Biochemist: The target is Protein ren from Enterobacteriaceae, possibly just one domain of it: MSAKTMKGKQAILRYLETHKTFTAKDVATECGMTINCITKNALDLERARKIVLVSKVWRTVTYRLATPEEQDGTGAQLH

The starting binder is a nanobody: QVQLQESGGGLVAAGGSLRLSCAASGNTRGIISMGWYRQAPGKERELVASIFLGILENYADSVKGRFTISRDNAKNTVYLAMASLKPEDTAVYYCAARSYSNVLSDPRSVSAYAYWGQGTQVTVSS

The two are predicted to dock like this:
Amino acid sequence: MSAKTMKGKQAILRYLETHKTFTAKDVATECGMTINCITKNALDLERARKIVLVSKVWRTVTYRLATPEEQDGTGAQLH
Amino acid sequence: QVQLQESGGGLVAAGGSLRLSCAASGNTRGIISMGWYRQAPGKERELVASIFLGILENYADSVKGRFTISRDNAKNTVYLAMASLKPEDTAVYYCAARSYSNVLSDPRSVSAYAYWGQGTQVTVSS
């Protein structure tokens, strides 16, 4: 895992320590990384089930931290 | 329901190294952070290091560059590798765990951590 890849994931999680949700623009603005870099890191975290999509409005994707059930892949959408 | 067990403390000479371990057992689902606090005599308990989801490390300024936190997710165990130890690092070191229910709490605050170990003594001699 490259230093840039780890920094982007860390920037996302640091933002989520004080905010309920994020977009790539929010994190990029706060940490000084590019939106593209944060977008790639968000996709990696989503694939790892660490974050989940909240909404997609036009081309803007909003994420939040996954619950324990969502991280396990157990049942958040079963009902 | 979560039990935390520390190990690895002891007496070491200044400039030396120690590695602390903390094993989590019980219902560990929903633990999002684990870390280490320390308390020296007459002082408040302070954050030493924490690791969020195995990815985001936080360190006290006084230990940056000397201490490294890591987590083995398969074993539910967190480690604190302590190098270049100084007498001022002498304290009881406590393992702590933060659950998802506290996700918006300040991770530097003691109140963010629902689970605590009994502590392990680290003593650094001059």

Where does it sit?

Structural biologist: On the target's helical stretch from K9 to E17, plus K20, K50, strand residue L65 and nearby T67, P68 and D72. Numbering runs sequentially along each chain, without an antibody scheme. Structures and outcomes alike are computed predictions, not measurements. Each variant is compared with the template, the best design so far.

Biochemist: What do G30T, F52L and I55G do to the binder?

Structural biologist: G30 in CDR1 grazes target P68. In CDR2, F52 rests on target L13, E17 and L65, while I55 contacts K9 and L13 and hydrogen-bonds to Q10 through its backbone. Predicted affinity decreases sharply, and no reliable pose emerges. Shrinking two hydrophobic side chains probably leaves L13 poorly covered.

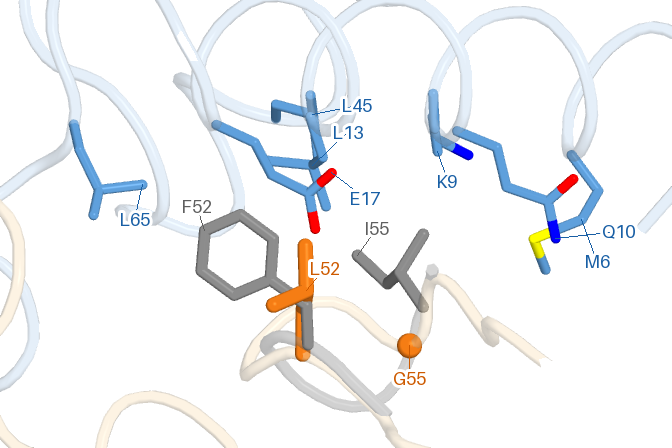
F52L and I55G overlaid on the template pose near target K9, L13 and L65, with old side chains gray, new ones orange and target residues blue. Here and below, any dashes link polar atoms that lie close in one sampled model; the text goes by what most predictions agree on, which may be fewer bonds.

Biochemist: And L56M alone?

Structural biologist: L56 in CDR2 lies against target Q10, L13, R14 and E17. The substitution is expected to hurt. Methionine keeps those partners, but binder F52 loses E17 and I55 loses its hydrogen bond. Branched leucine may seat the loop better.

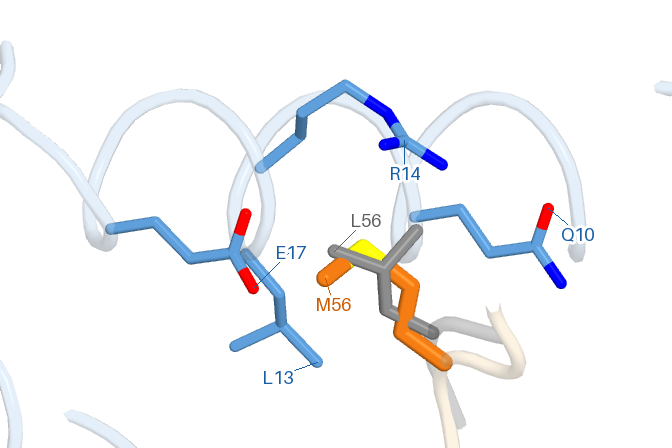
L56M beside target Q10, L13, R14 and E17.

Biochemist: How about F52Y, Y100I and L104N?

Structural biologist: Besides F52, these alter CDR3, where Y100 spans target L65, T67 and P68, and L104 meets K20. The calculation strongly disfavors the variant and finds no dependable pose. Losing the broad ring at 100 could contribute.

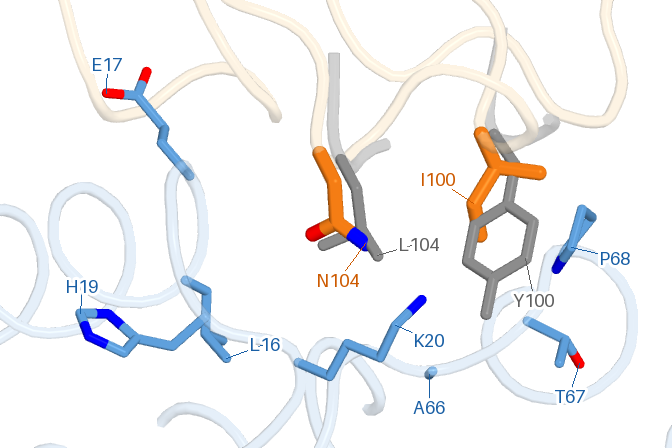
Y100I and L104N near target K20, T67 and P68.

Biochemist: Y100R, V103Y and S105Y?

Structural biologist: Y100 covers that same patch, V103 touches target L65, and S105 brushes E17. The modelled interface deteriorates. R100 hydrogen-bonds to the target's A66 backbone but loses T67. Y103 adds packing and a backbone hydrogen bond at target L16, while Y105 finds no lasting partner. Binder L53 also leaves L13, so the gains may come at CDR2's expense.

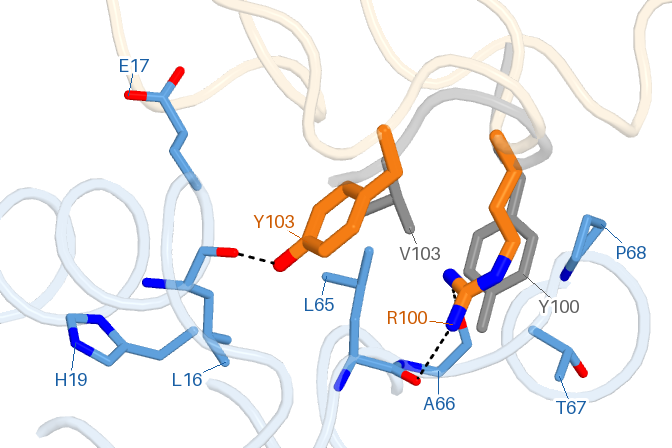
Y100R and V103Y near target L16, L65, A66 and P68.

Biochemist: What about P107Y by itself?

Structural biologist: P107 in CDR3 leans on target E17. Predicted affinity is essentially unchanged. Tyrosine leans there too, and binder R98 gains a salt bridge to E17 without evident benefit. The template stays.

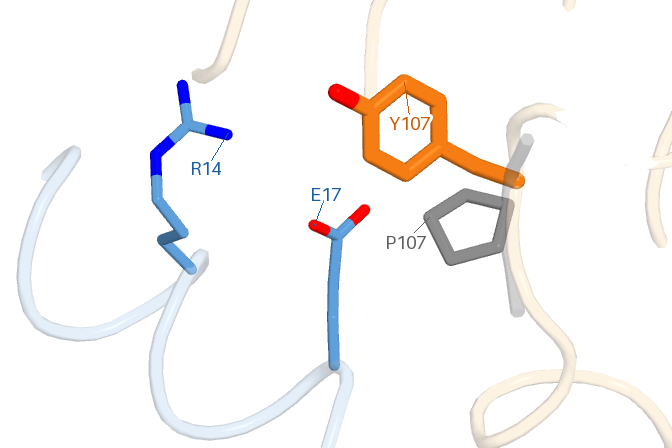
P107Y beside target R14 and E17.

Biochemist: Suppose N58R, V103Y, L104Y and P107Y come together?

Structural biologist: N58 in CDR2 hydrogen-bonds to target R14 and E17; the other three touch L65, K20 and E17, respectively. Predicted affinity increases, and this becomes the template. R58 forms a salt bridge with E17, as does binder R98, although R58 sits near positively charged R14. Y103 packs against target L16 and L65 and hydrogen-bonds to the L16 backbone. Y104 keeps K20, and Y107 only skims E17. Charge pairing and fuller hydrophobic coverage are plausible reasons, but neither is isolated.

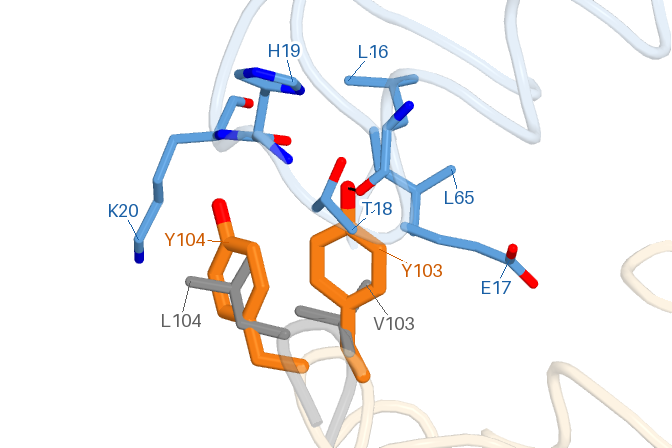
V103Y and L104Y near target L16, K20 and L65.

Biochemist: From there, L53R, L56V and Y104L?

Structural biologist: L53 in CDR2 contacts target L13, L56 contacts Q10, L13 and R14, and Y104 contacts K20. These are expected to hurt badly, and the pose becomes uncertain. Arginine would bring positive charge near target L13 and K50, while valine may be too short for the helix.

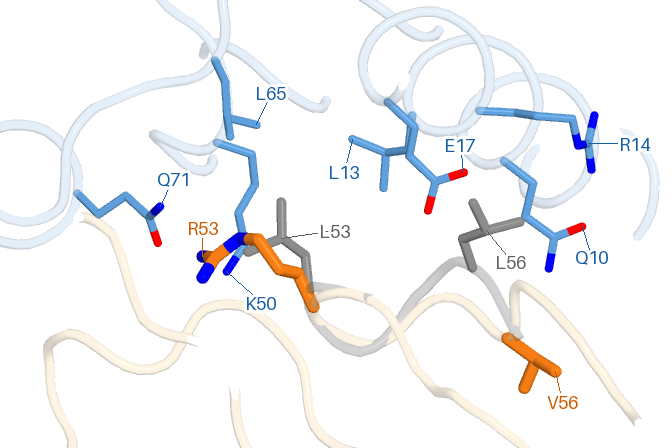
L53R and L56V overlaid on the template pose near target L13, R14 and K50.

Biochemist: Consider L56W, Y100D, Y103S and Y107W.

Structural biologist: L56 sits on the target helix, Y100 and Y103 share L65, and Y107 skims E17. The modelled interface deteriorates severely, leaving no trustworthy pose. Small polar residues presumably cannot replace both rings over L65, and tryptophan may crowd the helix.

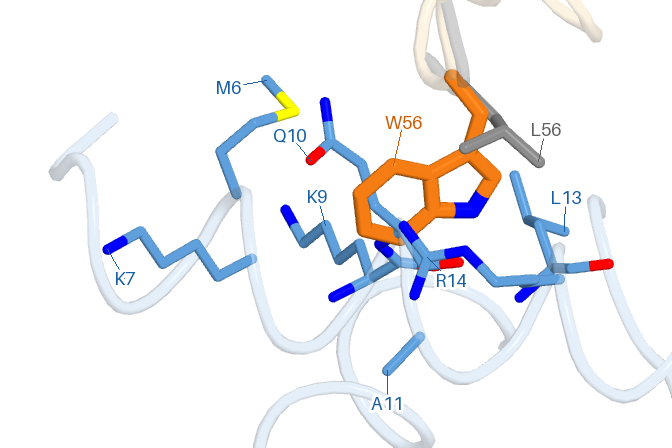
L56W overlaid on the template pose near target Q10, L13 and R14.

Biochemist: What does Y103F do?

Structural biologist: It removes the hydroxyl from Y103, which contacts target L16 and L65 and hydrogen-bonds to the L16 backbone. The calculation has no real preference, so tyrosine stays. Phenylalanine loses the bond but packs against L16, E17 and L65, suggesting that the ring matters more than the hydroxyl.

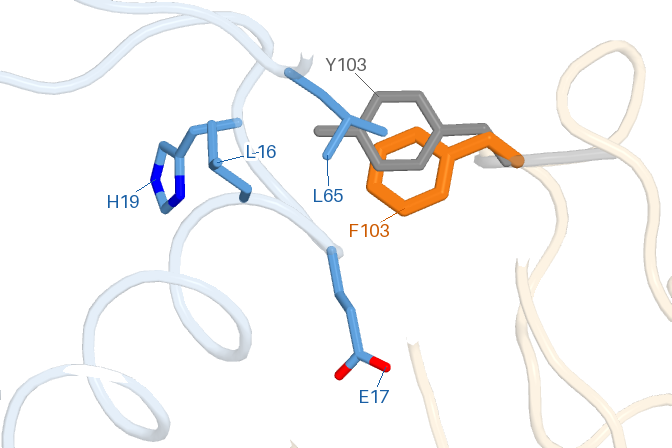
Y103F beside target L16, E17 and L65.

Biochemist: And G30I, F52T, L53V and R58N?

Structural biologist: G30 grazes target P68, F52 and L53 share L13, and R58 pairs with E17. Predicted affinity decreases steeply. I30 still only grazes P68, and V53 keeps L13, but T52 gives up L13 and L65. N58 hydrogen-bonds to R14, with the salt bridge gone. Lost aromatic packing and charge pairing probably both count.

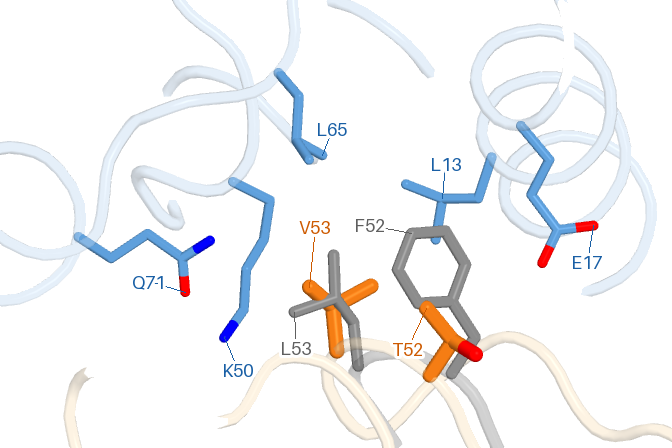
L53V and F52T near target L13, E17 and L65.

Biochemist: How does L53M fare?

Structural biologist: L53 packs only against target L13. The modelled interface improves, and methionine is carried forward. M53 reaches L13, K50 and L65, and its backbone hydrogen-bonds to K50. Binder I55 also gains K50, though R98 loses its salt bridge. The longer, flexible side chain seems to tie the target's two leucines to the K50 loop.

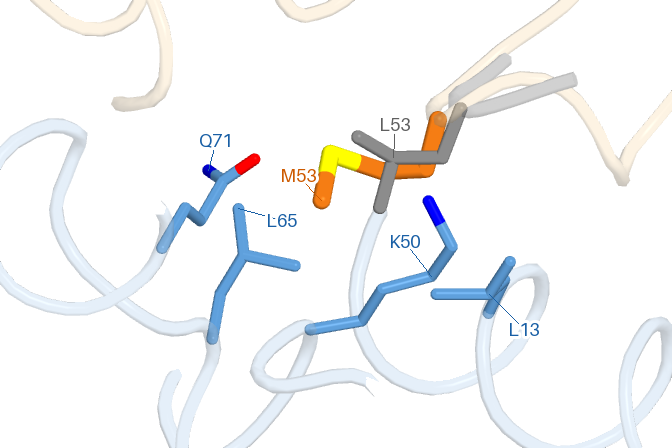
L53M among target L13, K50 and L65.

Biochemist: Take F52K, L56I and Y107F.

Structural biologist: All three original residues contact target E17, and F52 and L56 also cover L13. This variant is heavily disfavored by the calculation, with no convincing pose. Lysine might pair with E17, but would likely be a poor partner for L13 and L65.

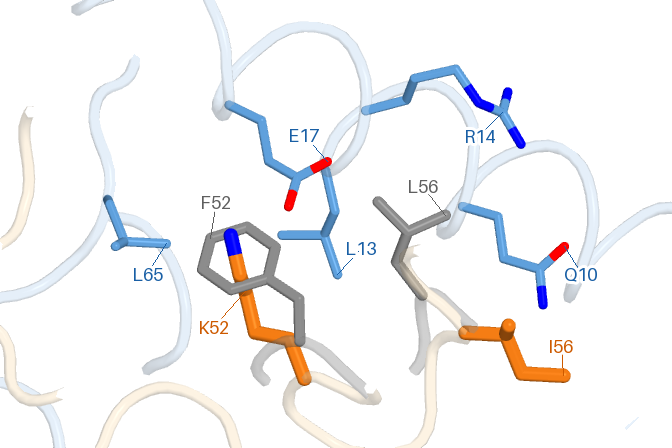
F52K and L56I overlaid on the template pose near target L13, E17 and L65.

Biochemist: What of N102S, S105R and A114D?

Structural biologist: These CDR3 residues have no persistent contact with the target. The set is expected to help, and all three enter the template. The replacements make no lasting contacts either, and binder Y104 loosens from target K20, so the contacts don't explain the gain.

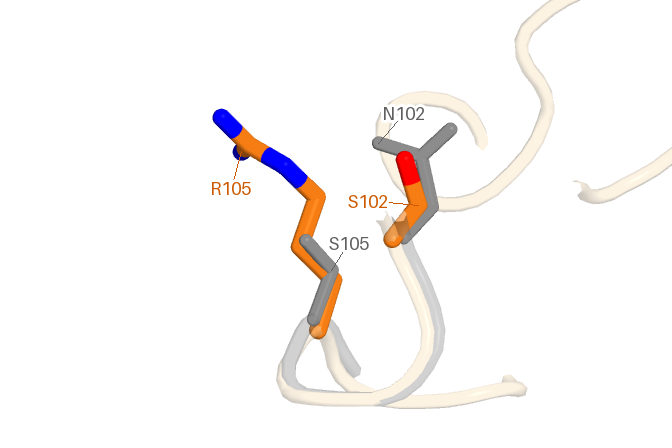
N102S and S105R, with no target residue close enough to draw.

Biochemist: Then R58H, Y103H and Y104D?

Structural biologist: R58 pairs with target E17, Y103 covers L16 and L65, and Y104 now just brushes K20. Predicted affinity decreases. H58 trades the salt bridge for a hydrogen bond and packing. H103 keeps its hydrogen bond but stops packing against L16, and D104 hardly reaches K20. Histidine may offer too little charge at 58 and too little nonpolar surface at 103.

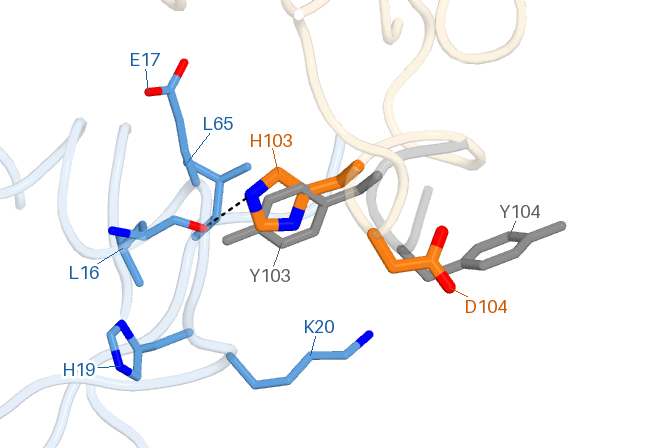
Y103H and Y104D near target L16, K20 and L65.

Biochemist: What happens with M53P, L56P, D106T and R108N?

Structural biologist: M53 links target L13, K50 and L65, and L56 lies along the helix; D106 and R108 have no regular target partners. The modelled interface deteriorates drastically, and no pose is credible. Proline restricts the backbone and lacks an amide hydrogen, so two of them could distort CDR2.

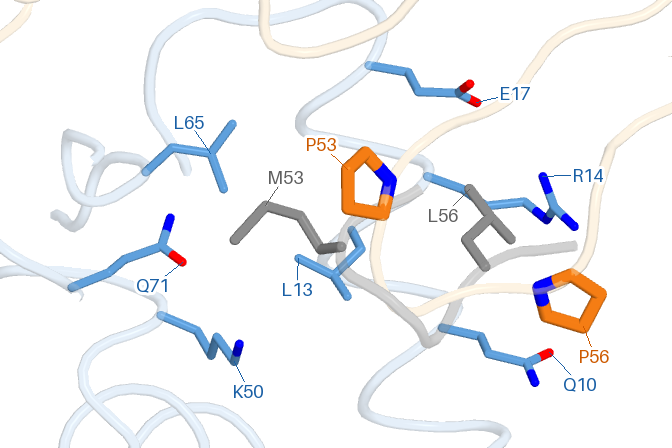
L56P and M53P overlaid on the template pose near target L13, R14 and K50.

Biochemist: R29I, I55Y, L56F and Y100H?

Structural biologist: R29 in CDR1 forms a salt bridge with target D72. I55 contacts K9, L13 and K50, L56 the helix, and Y100 the L65 patch. The combination is expected to hurt greatly. Y55 adds target L45, but I29 exchanges D72 for P68, F56 loses Q10 and L13, and H100 loses L65. Binder M53's hydrogen bond also disappears. These scattered losses apparently outweigh the extra packing.

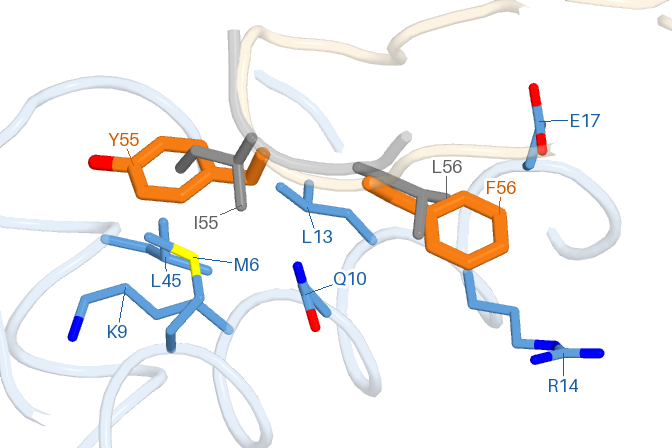
I55Y and L56F near target K9, L13, R14 and L45.

Biochemist: How about L56Y, Y100K and Y104G?

Structural biologist: L56 and Y100 hold the target's helix and L65 patch, while Y104 lightly touches K20. Predicted affinity decreases by a wide margin, with no well-defined pose. Tyrosine may be too bulky at 56, and lysine lacks a flat face for P68.

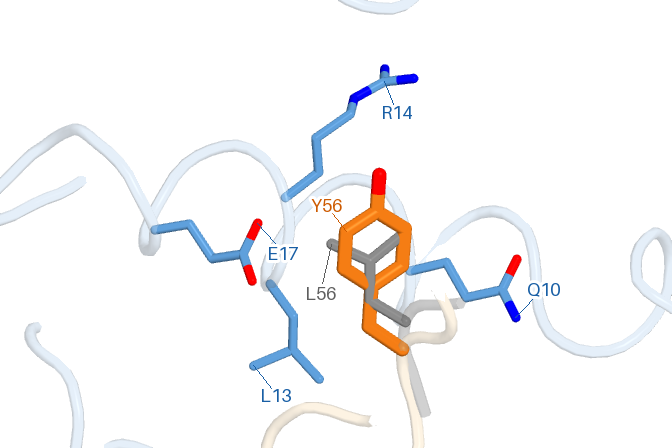
L56Y overlaid on the template pose near target Q10, L13, R14 and E17.

Biochemist: And Y100L, Y104F and Y107F?

Structural biologist: Y100 spans target L65, T67 and P68, Y104 brushes K20, and Y107 rests on E17. The calculation strongly disfavors this set. The phenylalanines pack against K20 and E17, but L100 retains only T67. That makes position 100 the likeliest cause, though the missing hydroxyls could matter.

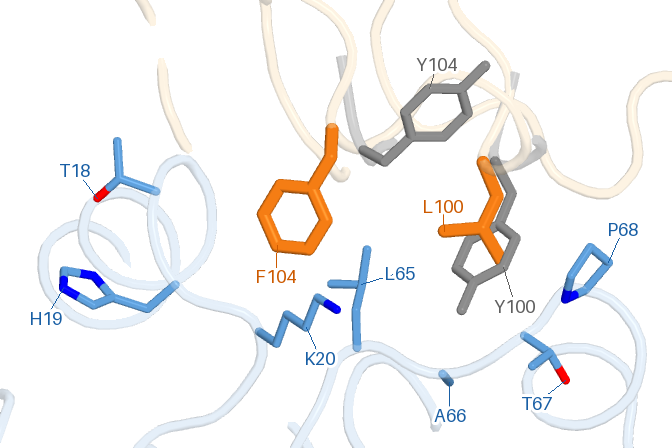
Y100L and Y104F near target K20, L65, T67 and P68.

Biochemist: What about Y103E alone?

Structural biologist: Y103 lies across target L16 and L65. The modelled interface deteriorates markedly. Glutamate holds no lasting contact, binder Y100 loses L65, and I55 loses K9, despite new hydrogen bonds to target T18 and K20. A carboxylate probably suits neither the leucines nor nearby acidic E17.

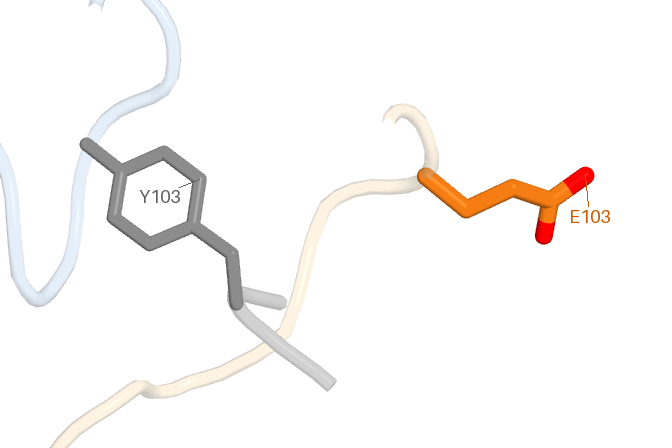
Y103E with the old binder overlaid on the new pose and no target residue close enough to draw.

Biochemist: Which design comes out best overall?

Structural biologist: The one carrying L53M, N58R, N102S, V103Y, L104Y, S105R, P107Y and A114D. Its predicted affinity is far above the start's, and its interface is confidently modelled: QVQLQESGGGLVAAGGSLRLSCAASGNTRGIISMGWYRQAPGKERELVASIFMGILERYADSVKGRFTISRDNAKNTVYLAMASLKPEDTAVYYCAARSYSSYYRDYRSVSAYDYWGQGTQVTVSS

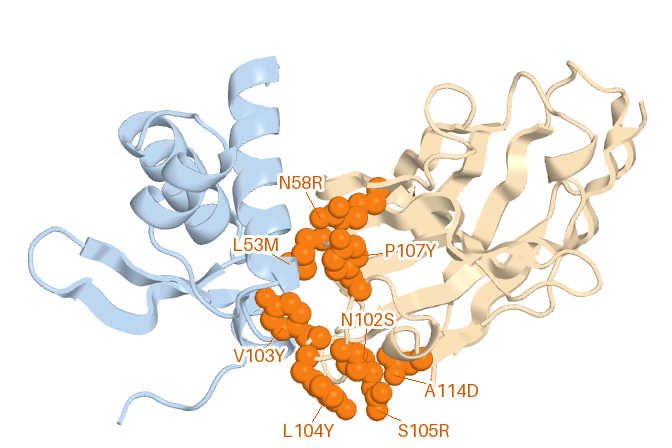
The final complex, with the target pale blue, the binder pale orange and side chains that differ from the start as orange spheres.

Biochemist: So what does this target want from a binder?

Structural biologist: The predictions favor hydrophobic coverage of target L13, L16 and L65. In CDR2, that means F52, a flexible methionine at 53 reaching K50, I55, and leucine at 56, where even methionine is disfavored. In CDR3, they favor tyrosine at 100 across L65, T67 and P68, and tyrosine or phenylalanine at 103. Around this core, binder R29 and R58 pair with target D72 and E17, while 107 accepts proline or tyrosine.

The calculations argue against glutamate at 103. They also disfavor shrinking or charging 52 and 100, placing proline in CDR2, and putting bulky rings at 56, although those lessons rest on combined substitutions and are less certain.